# Substitutions in a nanobody against a Campylobacterales response regulatory domain-containing protein

The target, a response regulatory domain-containing protein from Campylobacterales: MSTNAKWNVLYIVEDKSLLDSNTPIFDQMFHKVDKVLGTNEALKYIDSNQYDMVISDISVEPLEGIILLKEIKEKKPDQTIFALVTEQDSDKLYLIANLGIHAFELSPSDFDLALEQIANFDPYAQEEE

The starting nanobody, numbered sequentially along its chain: QVKLEESGGGLVQAGGSLRLSCAASERTVSRYPMAWFRQAPGAEREFVAVIFRSGSLTYYADSVKGRFTISRDNAKVTVYLQMNNLKREDTAVYFCAVGLKLWFNTSPKYYDYWGQGTQVTVSS

Backbone model:
Amino acid sequence: MSTNAKWNVLYIVEDKSLLDSNTPIFDQMFHKVDKVLGTNEALKYIDSNQYDMVISDISVEPLEGIILLKEIKEKKPDQTIFALVTEQDSDKLYLIANLGIHAFELSPSDFDLALEQIANFDPYAQEEE
Amino acid sequence: QVKLEESGGGLVQAGGSLRLSCAASERTVSRYPMAWFRQAPGAEREFVAVIFRSGSLTYYADSVKGRFTISRDNAKVTVYLQMNNLKREDTAVYFCAVGLKLWFNTSPKYYDYWGQGTQVTVSS
């Protein structure tokens, strides 16, 4: 179990089946999770709310996902963002790497561990360096 | 405690090639992204390349893309950096690094384990 679910998260995904199947683990790992399907909904949430972290799965729509993440960082330069990428996105990884975004590639067997590591990441502690 | 040991550095003429290796002491390292960084005299440590667990997802700094190739052998818990068409600007101490996290970032502050470094010197 996470030691104390305390982060407010925006979870962005382009595939409703993935969103629905992942909702239970996200709700377990984080304090509050707003879940959005697609780019336009995500921008509305970003404009209206503050999140400790954004977790975005760009594997289905990589170019639209990357454009969204760039816009979020332009609006909120200090926003902690984790982006799920695949090997198909290797040629696009450079587009987000220079924005300070955390990128991860997952197999299904690593998903729970990745979320546990993200839940234990302190988006504010790294500022001390 | 993870230990990383780099090898393969040395003196090479411009246009030449070197292959760096980095062996990790713990098998668990093979699960995570592994990165190369470099530091020239008087400069900050800069990102060079990363390779994820699969070996298929890689990313390179613009200054080395097309000339350097990162690869890994998970059975040996070893990452490699093949450096071709070396330039004077590539002269640096090269470090391998791992953060034991499934996610990657280019900032060196997210890496908890570093090798001692291996010197690469590119002449004329």

All structures and outcomes here are computed predictions, not measurements.

## L102→F and W103→I

Do L102→F and W103→I give stronger predicted binding than the starting nanobody?

Result: No, predicted binding weakens greatly, and the starting design remains the current lead. In its CDR3, L102 lies against target D110, L113 and A114, while W103 nestles among target F82, H102, F104 and F121. The variant cannot be placed reliably, perhaps because isoleucine is a poor substitute for a ring among those aromatics.

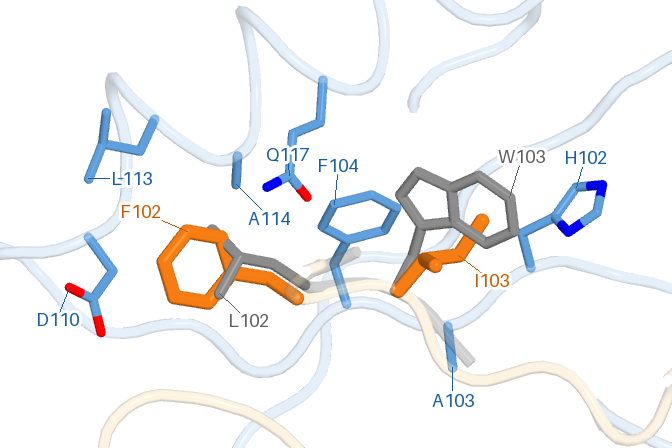
L102→F and W103→I near target H102, F104 and L113, with old side chains gray, new ones orange and target residues blue. In every panel, a dashed line is a polar contact in that particular model; the text follows the consensus of the predictions, so the two can differ.

## Y32→W and W103→I

Would binding suffer with Y32→W and W103→I?

Result: Yes, it is predicted to suffer badly. Binder Y32 only grazes target L113 and Q117 in the current lead. No dependable binding mode emerges here either, which casts suspicion on the shared W103→I without isolating it.

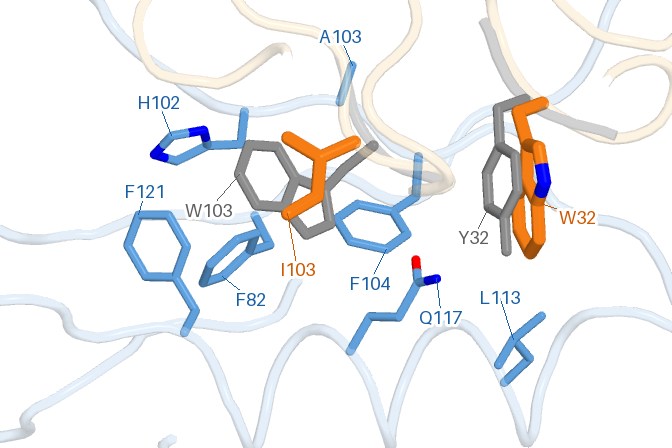
Y32→W and W103→I near target F82, L113, Q117 and F121.

## W103→F and Y110→H

How do W103→F and Y110→H affect binding?

Result: Modelled binding is about the same, so neither is kept. Binder F103 retains the tryptophan's aromatic partners and adds target Q117, suggesting that a smaller ring can serve. Binder H110 loses the tyrosine's contacts with target H102 and F121, and binder N105 loses its hydrogen bonds to the target.

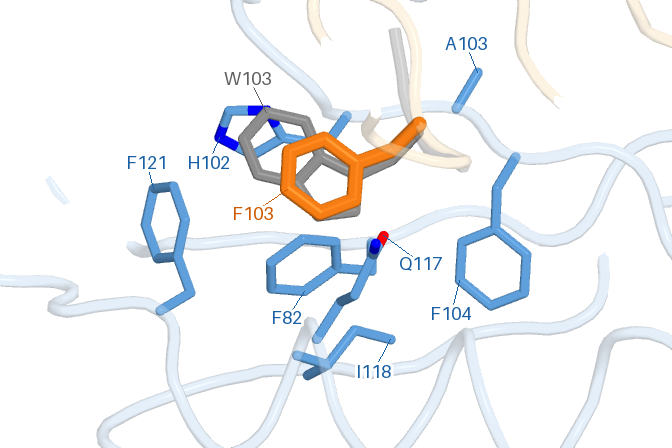
W103→F among target F82, H102, F104 and F121.

## R31→P and Y59→F

Do R31→P and Y59→F strengthen binding?

Result: No, predicted binding weakens. In the current lead, R31 forms a salt bridge with target D110, and Y59 rests on target L93, Y94 and A97. The variant's placement is uncertain, but proline removes the charge and may distort CDR1.

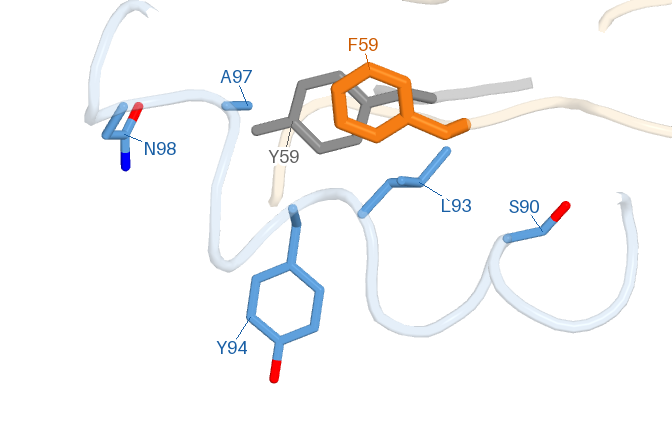
Y59→F beside target L93, Y94 and A97.

## W103→F and K109→D

Would W103→F with K109→D harm binding?

Result: Yes, a large loss is predicted, with no trustworthy model of the complex. Binder K109 only brushes target E129, but aspartate could repel that acid. Since W103→F is tolerated alongside Y110→H, the charge reversal is the likelier cause.

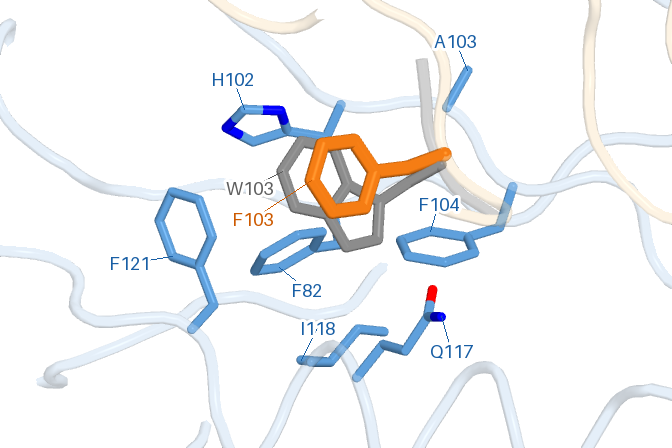
W103→F with target F82, H102, Q117 and F121.

## Y59→F and T106→I

What is the effect of Y59→F and T106→I?

Result: Favourable: predicted binding improves, and this variant becomes the current lead. Binder F59 keeps the contacts with target L93, Y94 and A97. Binder I106 skims target A97, as threonine does, and now N98 too. Both substitutions remove a hydroxyl, which may suit this largely nonpolar helix face.

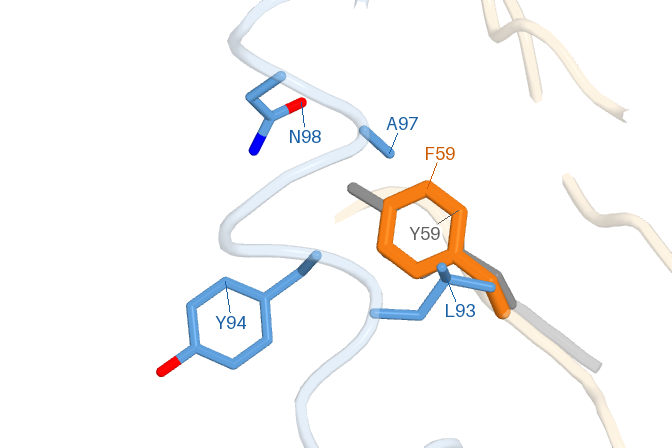
Y59→F against target L93, Y94, A97 and N98.

## F59→Y and L100→P

Do F59→Y and L100→P improve on the current lead?

Result: No, modelled binding is far weaker. Binder Y59 touches the same helix residues as phenylalanine, but P100 loses the backbone hydrogen bond that L100 makes with target Q117. Proline's rigid ring may bend CDR3 unfavourably, and the restored hydroxyl may add to the cost.

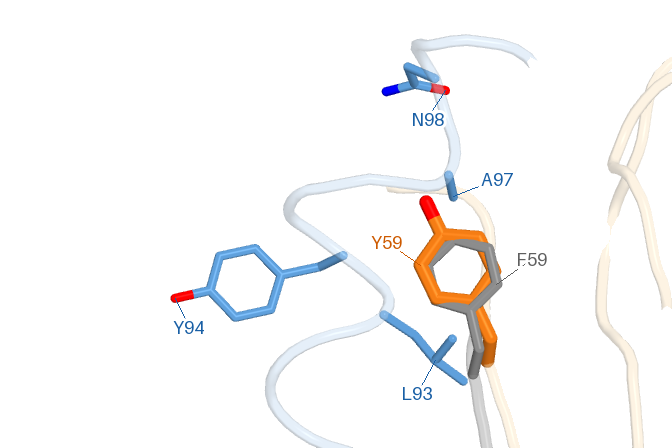
F59→Y beside target L93, Y94 and A97.

## S56→G and F104→L

If S56→G and F104→L were made, would binding suffer?

Result: Yes, computed binding drops sharply. Glycine gives up the hydrogen bond and packing between binder S56 and target E87. Binder L104 preserves the backbone pairing with target A103, so any cost there presumably comes from losing the ring.

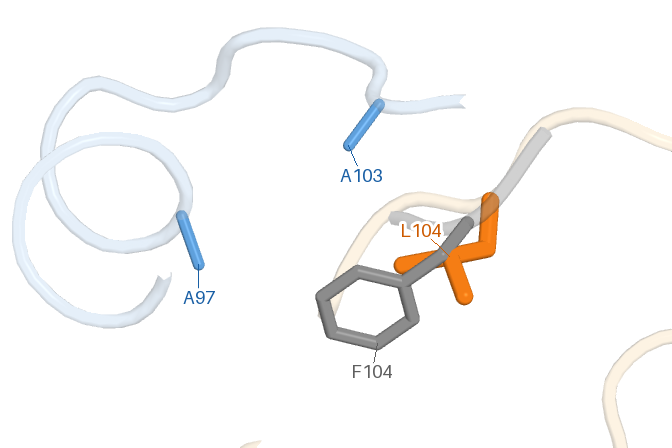
F104→L near target A97 and A103.

## N105→D and Y110→N

How does binding respond to N105→D and Y110→N?

Result: Unfavourably: it is predicted to weaken. Binder N105 hydrogen-bonds to target H102 and the G100 backbone, whereas aspartate, whose side chain lacks a donor, hardly reaches H102. The short binder N110 also loses the tyrosine's hold on target H102 and F121.

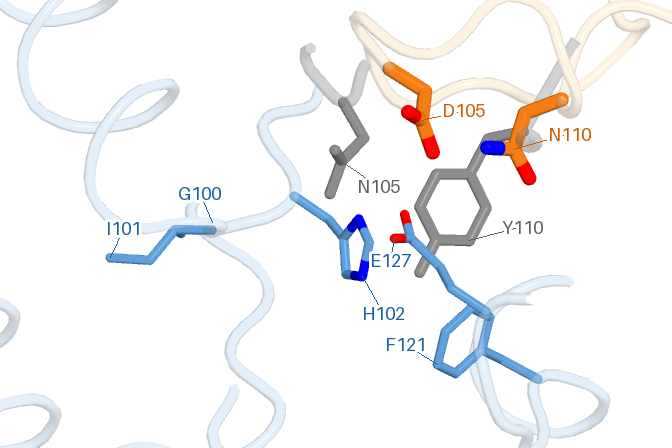
N105→D and Y110→N near target G100, H102 and F121.

## R53→K and L102→I

Do R53→K and L102→I bring stronger binding?

Result: No, predicted binding roughly matches the current lead, which stays. Binder K53 maintains the salt bridge to target D110. Binder I102 keeps target L113, A114 and the backbone hydrogen bond to Q117, trading D110 for F104. Conserving charge and aliphatic character appears sufficient here.

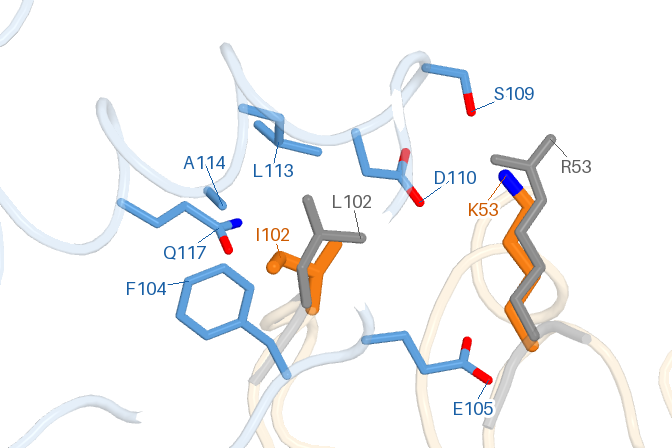
R53→K and L102→I near target F104, D110, L113 and Q117.

## Y32→Q and S56→Y

Would Y32→Q and S56→Y impair binding?

Result: Yes, modelled binding declines. Binder Q32 loses the faint contacts with target L113 and Q117. Binder Y56 still leans on target E87 but lacks serine's hydrogen bond, possibly because its hydroxyl extends too far.

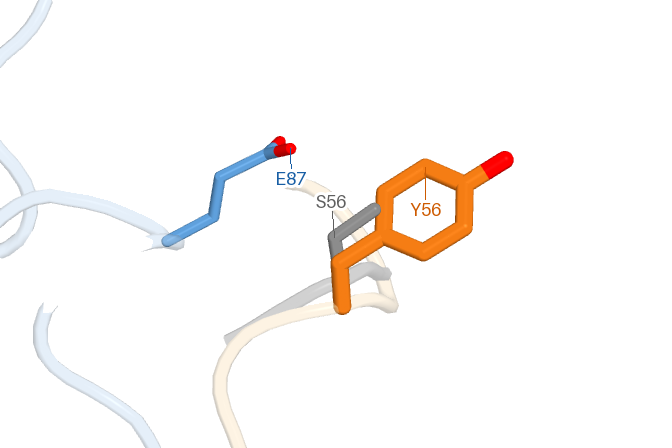
S56→Y beside target E87.

## F59→I and L100→G

What do F59→I and L100→G do to binding?

Result: Predicted binding improves, and both pass into the current lead. Binder I59 holds target L93 and Y94 but releases A97, while binder G100 loses the hydrogen bond to target Q117. In the nanobody framework, F47 now meets target Y94, and Y60 gains a backbone hydrogen bond to target S90. A smaller residue 59 may let the framework settle closer, though glycine's flexibility could also contribute.

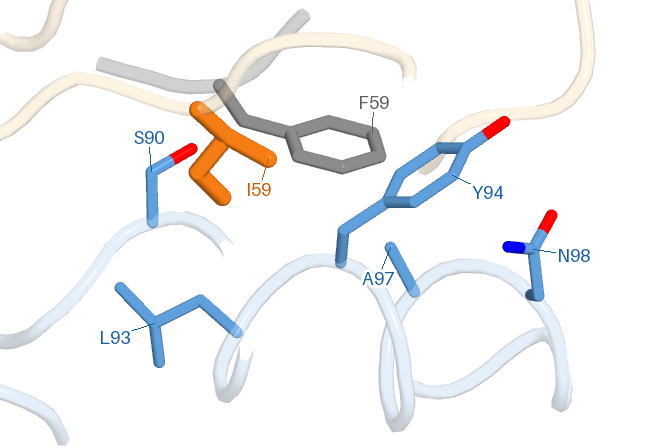
F59→I near target S90, L93 and Y94.

## F52→K and S56→Y

Does binding tighten with F52→K and S56→Y?

Result: No, it is predicted to loosen greatly. Binder F52 covers target A103, F104 and E105, while lysine reaches only E105 and forms no salt bridge. This strand seems to prefer a broad nonpolar partner. Binder S56 is by now marginal, and Y56 finds no lasting contact.

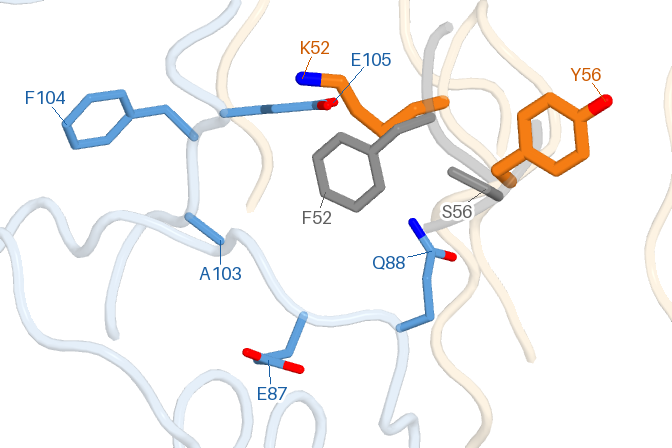
F52→K and S56→Y near target E87, A103, F104 and E105.

## R31→K and W103→Y

Would binding suffer from R31→K and W103→Y?

Result: No, predicted binding improves, making this the current lead. Binder K31 gives up the salt bridge to target D110, which therefore looks dispensable. Binder Y103 keeps target F82, H102 and F121, loses F104, and gains Q117 and I118. Tyrosine may fit this pocket better, although it is not tested alone.

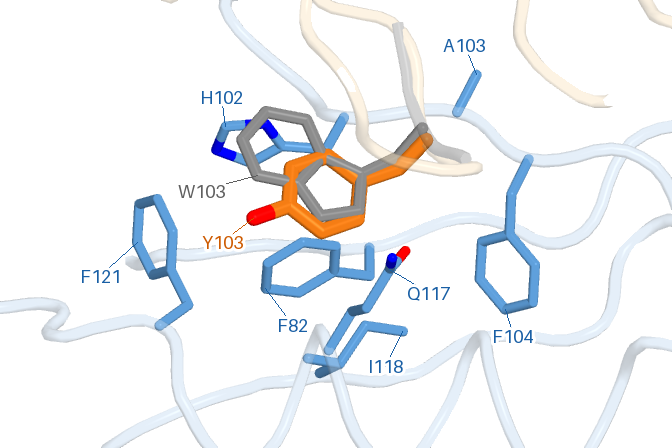
W103→Y among target F82, H102, Q117, I118 and F121.

## I59→Y and I106→T

What effect do I59→Y and I106→T have?

Result: Strongly unfavourable: predicted binding falls steeply. Binder Y59 gains a hydrogen bond to target N98, yet T106 loses isoleucine's packing against target Y94 and A97. Binder F47 also leaves target Y94, and binder F52 leaves target A103 and F104. The new polar contact apparently cannot repay the lost packing.

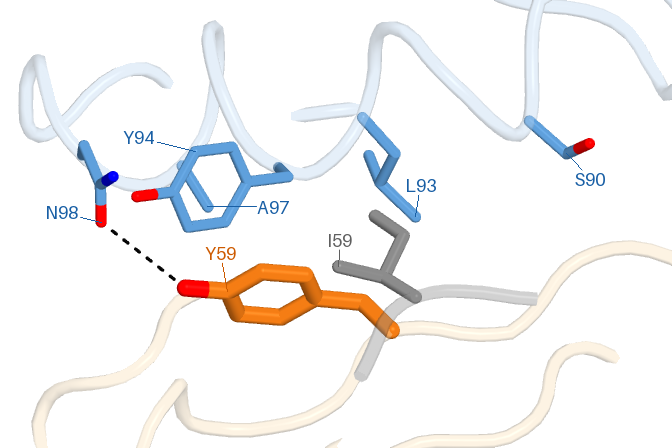
I59→Y beside target Y94, A97 and N98.

## R53→H and Y103→D

Do R53→H and Y103→D yield stronger binding?

Result: No, computed binding is much weaker, and the variant has no reliable placement. Histidine, usually neutral, is unlikely to sustain arginine's salt bridge to target D110. Aspartate would put a charge in the largely nonpolar pocket that binder Y103 fills.

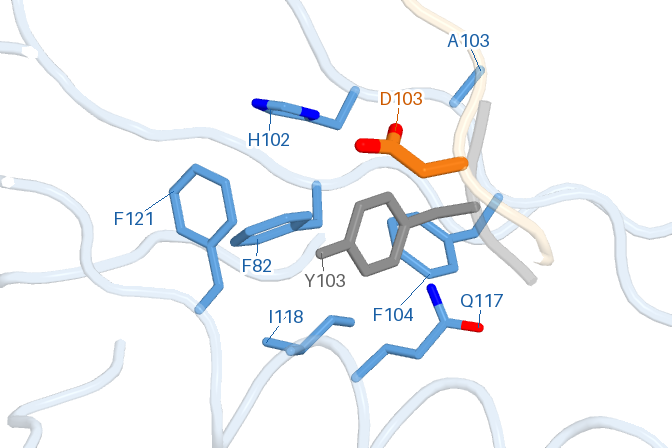
Y103→D among target F82, H102, I118 and F121.

## K31→H and F104→M

Would K31→H and F104→M hurt binding?

Result: Yes, predicted binding suffers severely, with no dependable structure to show why. Binder K31 only grazes target L113, whereas binder F104 sits against target A97 and pairs with the A103 backbone. Losing the ring is the more plausible cause, echoing the variant with F104→L.

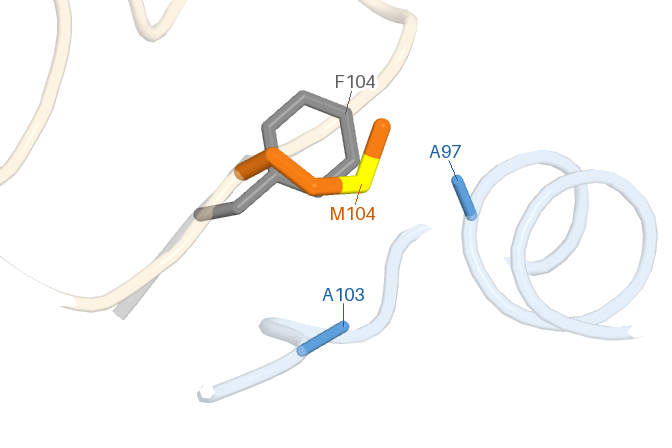
F104→M near target A97 and A103.

## What the target wants from a binder

The best design carries R31→K, Y59→I, L100→G, W103→Y and T106→I, and is predicted to bind far better than the start.

Its sequence: QVKLEESGGGLVQAGGSLRLSCAASERTVSKYPMAWFRQAPGAEREFVAVIFRSGSLTIYADSVKGRFTISRDNAKVTVYLQMNNLKREDTAVYFCAVGGKLYFNISPKYYDYWGQGTQVTVSS

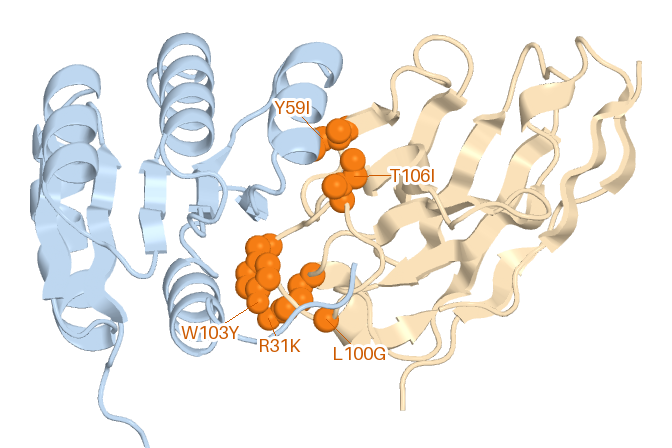
The whole complex, with the target pale blue, the binder pale orange and side chains that differ from the start as orange spheres.

In CDR3, the predictions favour an aromatic residue at binder 103, facing target F82, H102 and F121, with tyrosine in the best design. Around it they favour leucine or isoleucine at 102, phenylalanine at 104, where the backbone pairs with target A103, and N105 and Y110 against target H102.

On the target helix bearing Y94, they favour nonpolar side chains, with isoleucine at binder 59 and 106 supported by framework F47. Elsewhere they favour binder F52 across the target strand and a positive charge at binder 53 for target D110. In the best design, framework K65 also forms salt bridges with target D89 and D91.

Because the substitutions come in pairs, individual blame is an inference. Still, the predictions argue against isoleucine or aspartate at binder 103, losing the ring at 52 or 104, proline at 31 or 100, aspartate at 105 or 109, and tyrosine at 56 or 59.